Designing a nanobody against an anti-sigma factor antagonist

The target is an anti-sigma factor antagonist from a candidate division KSB1 bacterium: MLFHFYSAEQMMYCETRHENKVLIVSIASHETHFALAHELRTTVFQHIDNGERRMLVDLSRCEFIDSTFLGVLVGSAKKMNAAQGEFKLAGLGRNVRRLLQLTNLNRVFEAYENRQEALAAFYNCREVF

The starting nanobody is: QVQLQESGGGLEQPGGSLRLSCATSGVLGGGHALGWYRQAPGKQRELVATFIGDDGKYYADFVEGRFTISRDNAKNTVYLQMNGLRPEDTAVYYCHALDIEVRELSVNEYWGQGTQVTVSS

The two are predicted to dock like this:
């Protein structure tokens, strides 16, 4: 009852898996669009409501994000902050980093070069870097 | 409260031109994005062009230099000049604004009701 096995279309662009108690949401699209933004919001919000407190959004396969997707990222960070959890980004390309700078949102997110660095950051006191 | 009202849609022939207008009412605090999306029947809504941040502009690849986004801050209006129209540009065009209050991460997203653009085949 808790989830839909026939929801492949709802999971078309967002792939999820756990690694070391971090939920990794991987964006399986070169460019974002309106439906992907909706899918990300649904995925993130449902997992936070279900108790996830360590979440990583991996954008390494994504060269461009649009304004609706940007709004979802900010809303996701806000929701996780309200739940006293951790929300991190990884794999930001040049275009995405420039978008965050132009919008003064570059300091809103903890963002890392790659998935491995982001995962290590959830366990700062356990890792030497 | 912010409201967005589009105008300027209509019927055109291939190669023709249209200018869309989106009048904004109310106060957009951060002004993180202001621009245009479109949705054709049976397709996903997609970004066409938008202002991003203070001086950024973005155009979707399918625009291919045919459309130009501009604004008149004195009239609180954003425009989309559409040249070289093609039948595949047929869609409802939506004005979109994203305004984020950074200190509290309050996301305010606004959509207009849309204006129909039809390009005869």
């Amino acid at each position: 009852m808790l989830f839909h096995f026939y929801s492949a279309e709802q999971m078309m662009y967002c792939e999820t898996r756990h690694e070391n108690k971090v939920l990794i949401v991987s964006i399986a699209s070169h460019e974002t669009h309106f439906a992907l933004a909706h899918e990300l919001r649904t995925t993130v919000f449902q997992h936070i409501d279900n108790g996830e407190r360590r979440m990583l959004v991996d954008l390494s396969r994504c060269e461009f994000i649009d304004s609706t997707f940007l709004g979802v990222l900010v809303g996701s960070a806000k929701k996780m902050n309200a739940a006293q959890g951790e929300f991190k980004l990884a794999g930001l390309g040049r275009n995405v980093r420039r978008l965050l700078q132009l919008t003064n949102l570059n300091r809103v997110f903890e963002a890392y070069e790659n998935r491995q660095e982001a995962l290590a950051a959830f366990y700062n006191c356990r890792e030497v870097f | 409260q912010v409201q967005l009202q589009e105008s300027g849609g209509g019927l055109e022939q291939p190669g023709g031109s249209l200018r869309l207008s989106c009048a904004t009412s109310g106060v957009l605090g951060g002004g993180h994005a202001l621009g245009w999306y479109r949705q054709a029947p049976g397709k996903q809504r997609e970004l066409v062009a938008t202002f991003i941040g203070d001086d950024g502009k973005y155009y979707a690849d399918f625009v291919e230099g045919r459309f130009t986004i501009s604004r008149d801050n004195a009239k609180n209006t954003v425009y989309l000049q559409m040249n070289g129209l093609r039948p595949e540009d047929t869609a409802v065009y939506y004005c979109h604004a994203l305004d984020i209050e950074v200190r509290e991460l309050s996301v305010n997203e606004y959509w207009g009701q849309g204006t129909q653009v039809t390009v005869s085949s």

The site includes target helix residues F34, S67, T68, L70, G71, V74, K78, L99, L102 and T103, and loop residues E31, F64, D66, N104, L105 and V108. The nanobody meets it with both its CDR loops and its framework. Numbering runs sequentially along each chain, without an antibody scheme. All structures and outcomes here are computed, and none has been checked by experiment.

Each round makes one swap in the nanobody and compares the result with the running best, initially the starting design.

What does A33S do in CDR1?

Prediction: The modelled interaction gets much weaker, and the swap is dropped. Alanine only grazes target S67, and with serine the nanobody has no reliable pose. A hydroxyl may be costly to bury here, but the contacts cannot show why so small a change matters so much.

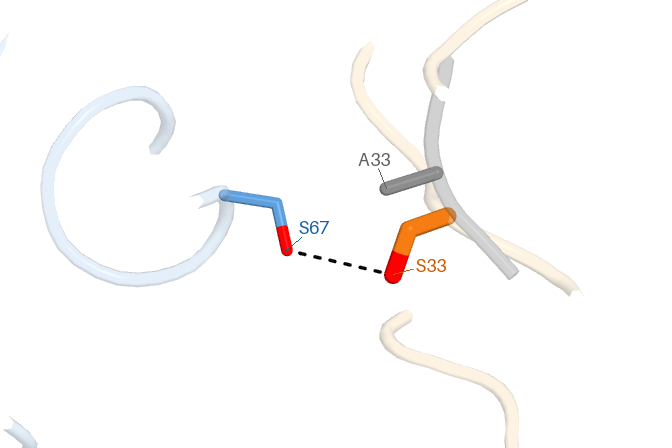
A33S beside target S67, with the old side chain gray, the new one orange and target residues blue. Only one of the repeated predictions is pictured each time, with dashes for its possible hydrogen bonds; a bond that most other predictions lack is treated as absent in the text.

How does L105S fare in CDR3?

Prediction: It is predicted to be strongly deleterious and is not kept. The nanobody's leucine lies against target V74, K78 and V108, whereas the serine variant finds no dependable placement. A short polar side chain probably cannot cover the two valines and the hydrocarbon stem of the lysine.

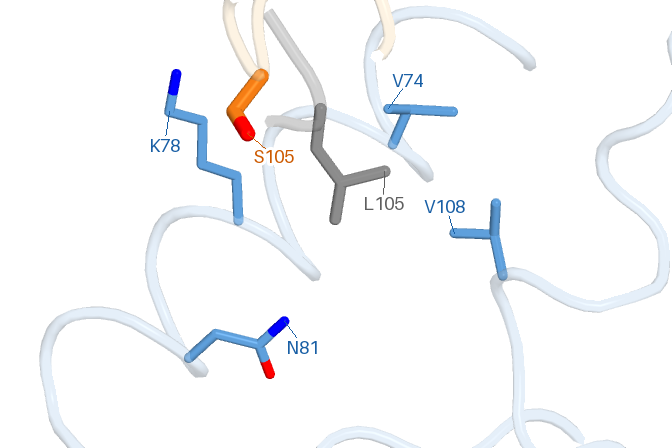
L105S laid onto the earlier pose, with target V74, K78, N81 and V108.

What follows from A33M in CDR1?

Prediction: The modelled interaction gets stronger, and A33M enters the running best. Methionine packs against target S67 and L99, so its long, flexible, nonpolar chain seems to fill space that alanine leaves open. Nanobody I100 also gains target L70, and V102 gains target N104. The price is that nanobody H32 loses its hydrogen bond to the target T103 backbone and its packing against target T103 and L105.

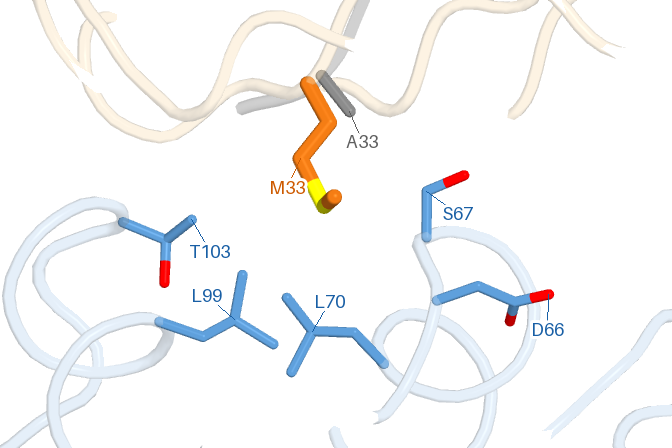
A33M with target D66, S67, L70, L99 and T103.

What is the effect of E104F in CDR3?

Prediction: The predicted effect is negative, so glutamate stays. Both side chains merely brush target K78, and the contacts offer no clear explanation. The aromatic ring may be left exposed, with nothing to pack against.

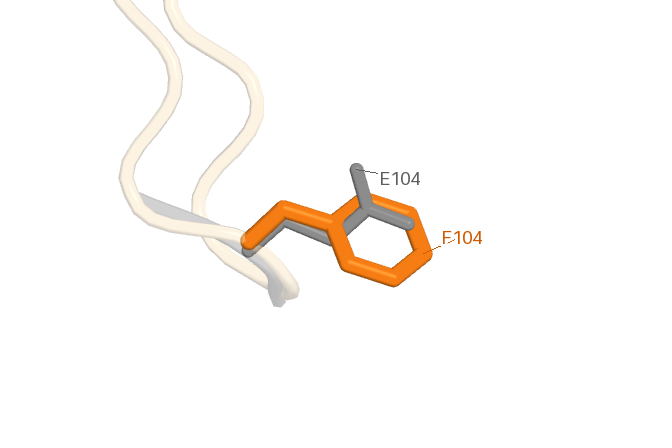
E104F, with no target residue near enough to be drawn.

How does the design respond to G56F in CDR2?

Prediction: The modelled interaction weakens, and the swap is set aside. Glycine hardly reaches target L102, while phenylalanine rests against both L102 and R98. Elsewhere, nanobody Y37 gains a hydrogen bond to the target S67 backbone, but I100 loses target L70. The loop may need glycine's backbone freedom more than it needs extra contact.

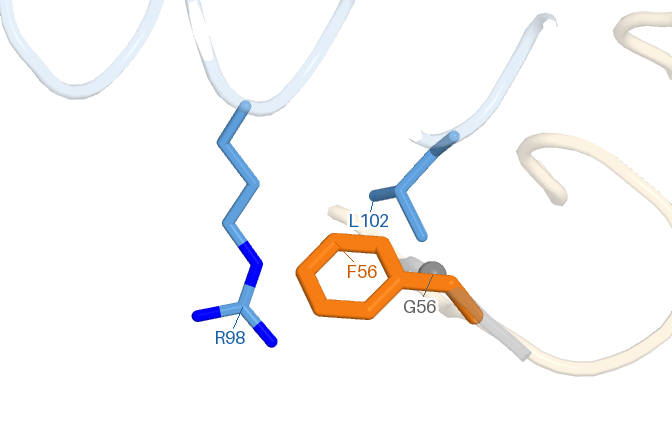
G56F with target R98 and L102.

What happens with M33G in CDR1?

Prediction: This is predicted to be deleterious, and methionine remains. Glycine gives up the packing against target S67 and L99. Nanobody H32 recovers its contacts with target T103 and L105, but I52 loses target L102, and both L98 and I100 lose target L70. Methionine appears to support packing beyond its own.

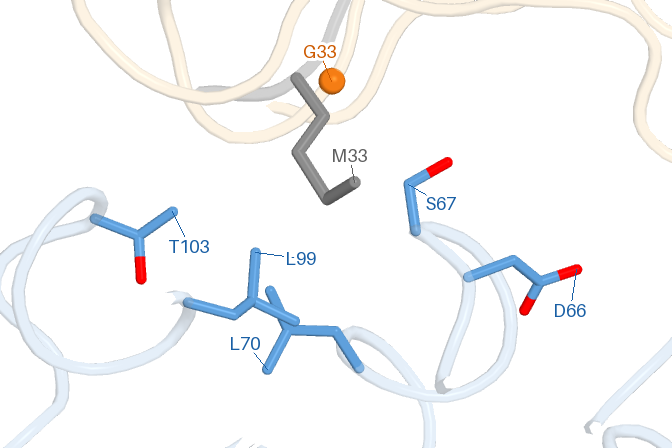
M33G with target D66, S67, L70, L99 and T103.

What does Y58R do in CDR2?

Prediction: The modelled interaction gets much stronger, and the running best becomes A33M+Y58R. Tyrosine packs against target F64. Arginine keeps that contact and adds a salt bridge to target E31, which likely explains the gain. A positive charge may be especially welcome because nanobody D61 also lies near E31, pairing like charges. Nanobody L47 loses target F64 and D66, while Y37 gains a hydrogen bond to the target S67 backbone.

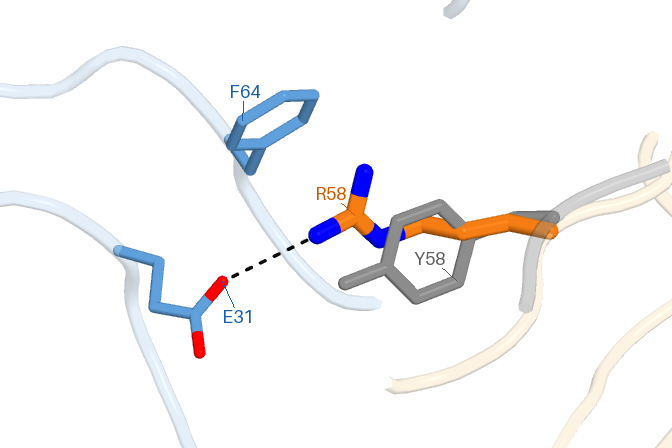
Y58R with target E31 and F64.

How does E104T fare in CDR3?

Prediction: The predicted effect is positive, making A33M+Y58R+E104T the running best. The contacts do not account for this: a backbone hydrogen bond between position 104 and target K78 disappears, and threonine only skims that lysine. Nanobody L47 regains target F64, but M33 loses target L99 and V102 loses target N104. A small polar residue may suit the loop better than glutamate or phenylalanine.

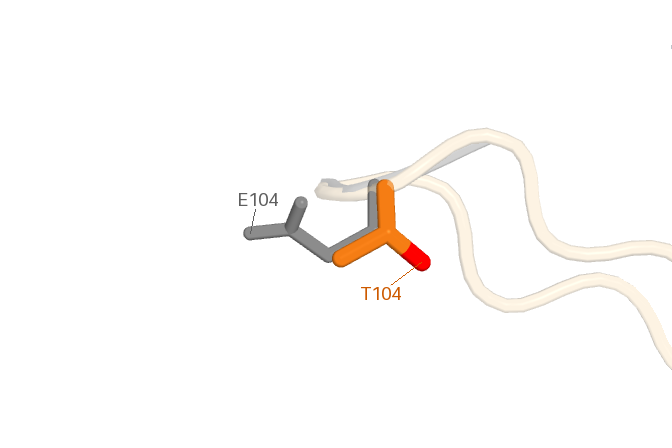
E104T, with no target residue within drawing range.

What comes of G30N in CDR1?

Prediction: It is predicted to be neutral, and the running best stands. Glycine lies at the fringe of target L102 and N104. With asparagine, a backbone hydrogen bond to N104 forms, but it may do little more than replace a bond to water.

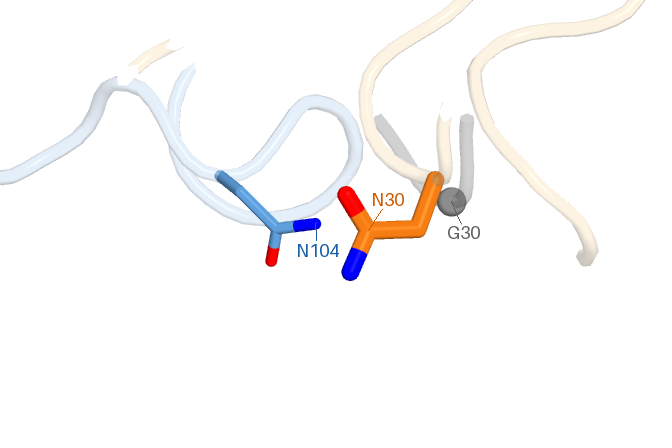
G30N with target N104.

What is the effect of L98F in CDR3?

Prediction: The modelled interaction gets far weaker, so leucine is retained. Both residues pack against target S67, L70 and G71. With phenylalanine, however, nanobody Y37 loses its hydrogen bonds to target D66 and to the backbone of S67 and T68. The bulkier ring probably shifts the nanobody on the helix, and gains elsewhere, including a hydrogen bond from nanobody Q44 to the target A35 backbone, do not compensate.

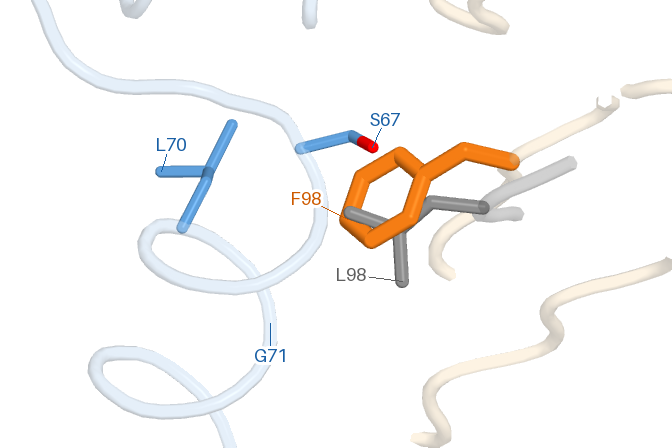
L98F with target S67, L70 and G71.

How does the design respond to V102G in CDR3?

Prediction: The predicted effect is strongly negative, and the swap is discarded. Valine makes only glancing contact with target N104, L105 and V108, and glycine makes less still. Nanobody L105 comes off target V108, although M33 and I100 gain some packing. Valine's branched side chain may hold CDR3 in shape, a role that its direct contacts would not reveal.

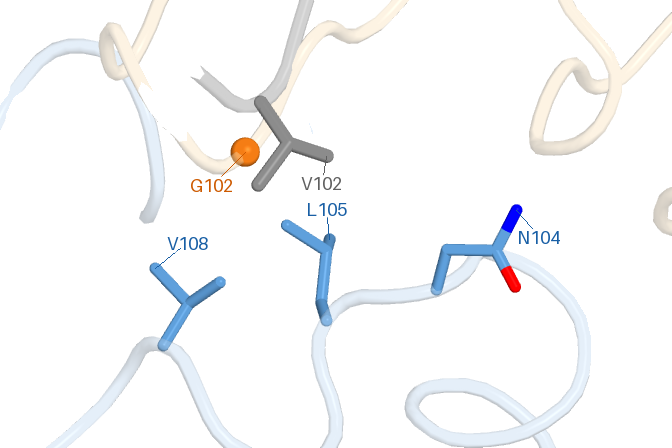
V102G with target N104, L105 and V108.

What happens with M33A in CDR1?

Prediction: The modelled interaction gets weaker, so the running best keeps methionine. In this design it packs against target S67 and T103, while alanine scarcely meets S67. Nanobody H32 again recovers its contacts, but I52 loses target L102, L47 loses target F64, and Y37 loses a hydrogen bond. The longer side chain evidently still helps after the other swaps.

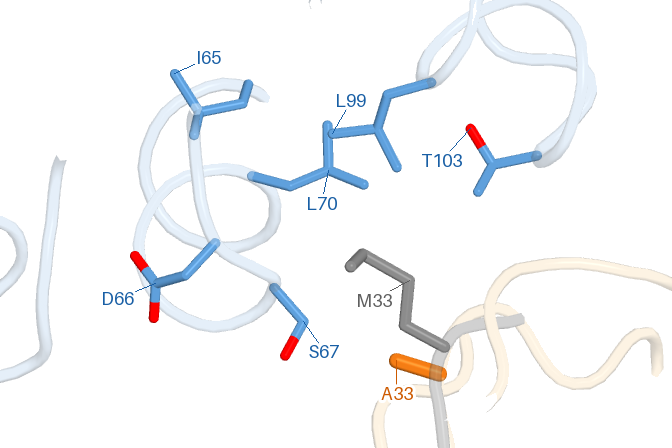
M33A with target I65, D66, S67, L70, L99 and T103.

What does V107F do in CDR3?

Prediction: It is predicted to be deleterious and is not carried forward. Valine sits on target G71 and V74, and phenylalanine extends this contact to G75. Nanobody V102 and S106 gain packing too, so the contacts leave the decline unexplained. Perhaps the two target glycines let the helix approach so closely that a ring fits awkwardly.

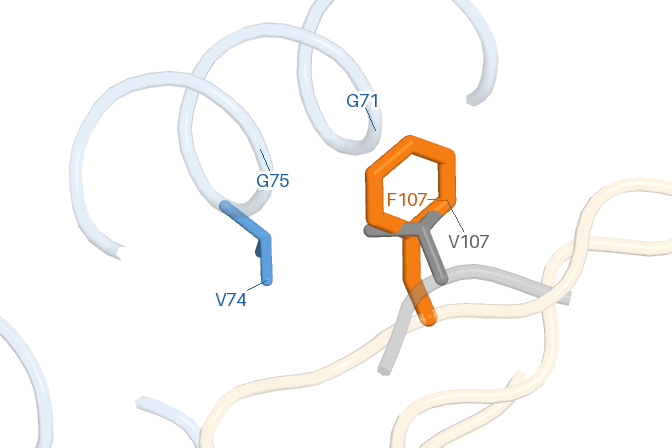
V107F with target G71, V74 and G75.

How does G31L fare in CDR1?

Prediction: The modelled interaction is about unchanged, and glycine stays. It lightly touches target L102, T103 and N104, while leucine finds no lasting partner. Nanobody H32 gains target T103 and L105, and M33 trades target T103 for D66, a reshuffle with no apparent net benefit.

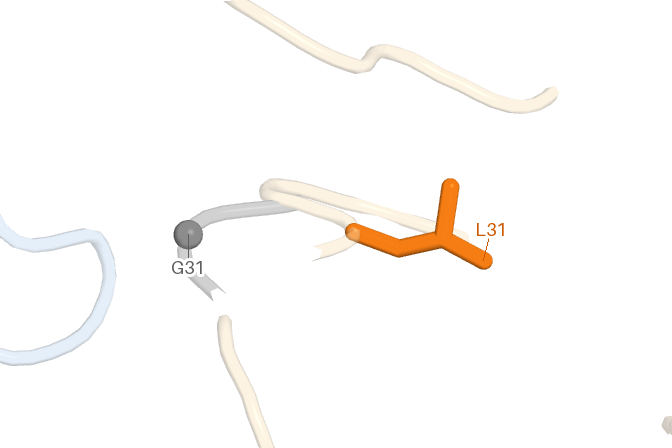
G31L, with the old nanobody laid onto the new pose and no target residue close enough to draw.

What follows from L105A in CDR3?

Prediction: The predicted effect is large and negative, and leucine is kept. It covers target V74, A77, K78 and V108, a patch that alanine can hardly reach. Nanobody V107 also loses target G71. Since both alanine and serine fare badly, this position seems to need nonpolar bulk, and avoiding polarity is not enough.

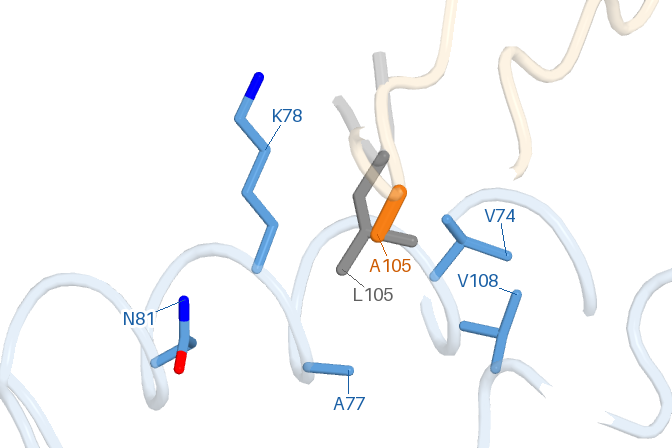
L105A with target V74, A77, K78, N81 and V108.

What is the effect of I100E in CDR3?

Prediction: The modelled interaction weakens sharply, and the swap is rejected. Isoleucine nestles against target V74 and L105, whereas the glutamate variant cannot be placed with confidence. Burying a negative charge among these hydrophobic residues is probably too costly.

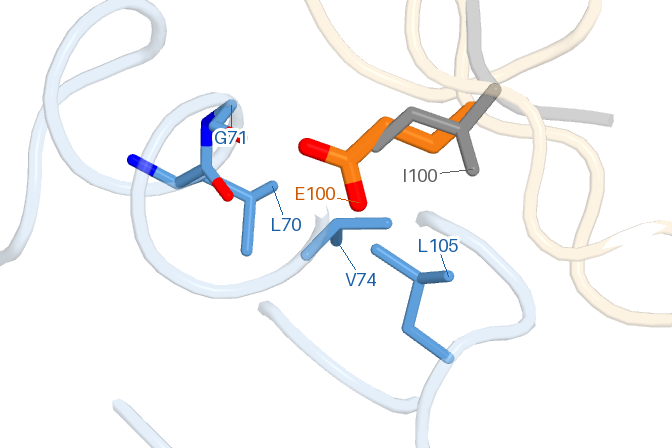
I100E laid onto the earlier pose, with target L70, G71, V74 and L105.

What comes of V102Q in CDR3?

Prediction: This is predicted to be deleterious, so valine remains. Glutamine improves on valine's faint contacts by packing against target N104 and hydrogen bonding to its backbone, and nanobody M33 regains target L99. That it still falls behind, as glycine does, fits the idea that valine matters mainly for loop shape.

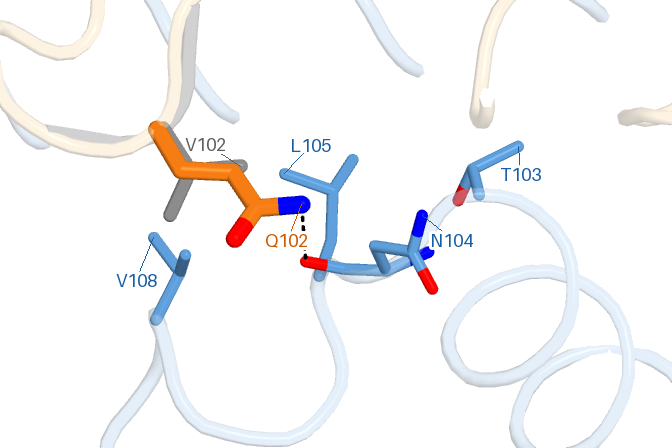
V102Q with target T103, N104, L105 and V108.

What happens with R58M in CDR2?

Prediction: The modelled interaction gets much weaker, and arginine stays. Methionine loses both the salt bridge to target E31 and the packing against F64, and only grazes I65. Added packing by nanobody M33, L47 and I100 does not make up for this. Arginine also beats tyrosine, which does reach F64, so its charge is probably an important part of its advantage.

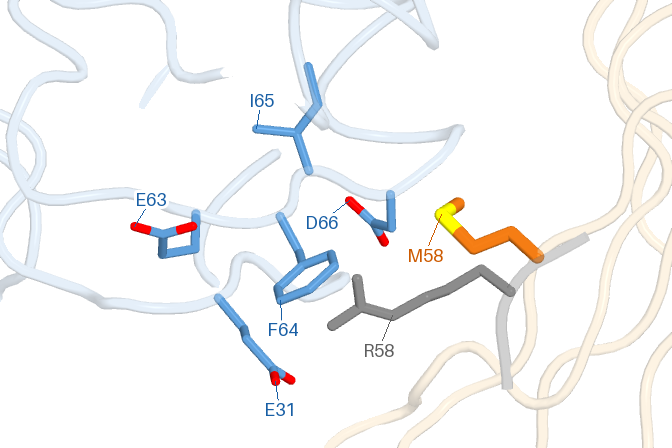
R58M with target E31, E63, F64, I65 and D66.

The best design overall is A33M+Y58R+E104T, with a confidently modelled interface and a predicted interaction much stronger than at the start: QVQLQESGGGLEQPGGSLRLSCATSGVLGGGHMLGWYRQAPGKQRELVATFIGDDGKRYADFVEGRFTISRDNAKNTVYLQMNGLRPEDTAVYYCHALDIEVRTLSVNEYWGQGTQVTVSS

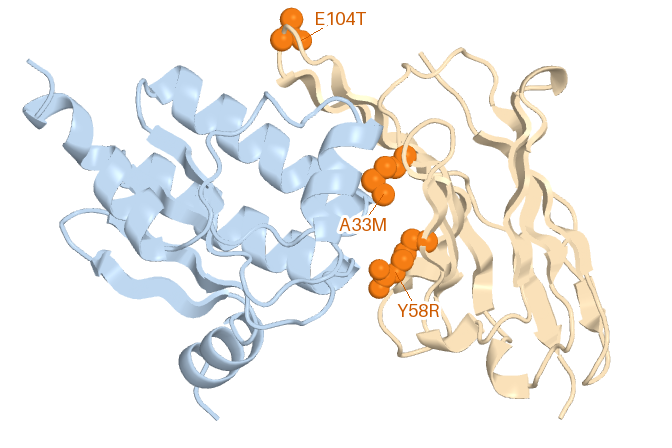
The final complex, with the target pale blue, the nanobody pale orange and the changed side chains as orange spheres.

For this target, the predictions favor well-fitted aliphatic side chains along the helix running through target S67 to K78. On the nanobody, that means leucine at 98, isoleucine at 100, leucine at 105 and valine at 107, with methionine at 33 reaching target S67 and T103. They also favor arginine at 58, which pairs with target E31 while resting on F64.

Valine at 102 and glycine at 56 are preferred, possibly for loop shape, and threonine is the best residue tried at 104. The swaps at 30 and 31 make little difference. Nanobody Y37 and H96 supply hydrogen bonds around target S67, and R45 and W111 cover target F34, though none of these four is tested by a swap.

The predictions argue against small residues at 33 and 105, a negative charge at 100, losing the arginine at 58, and phenylalanine at 56, 98, 104 or 107. Extra contact alone is a poor guide here, since several swaps touch more of the target yet weaken the modelled interaction.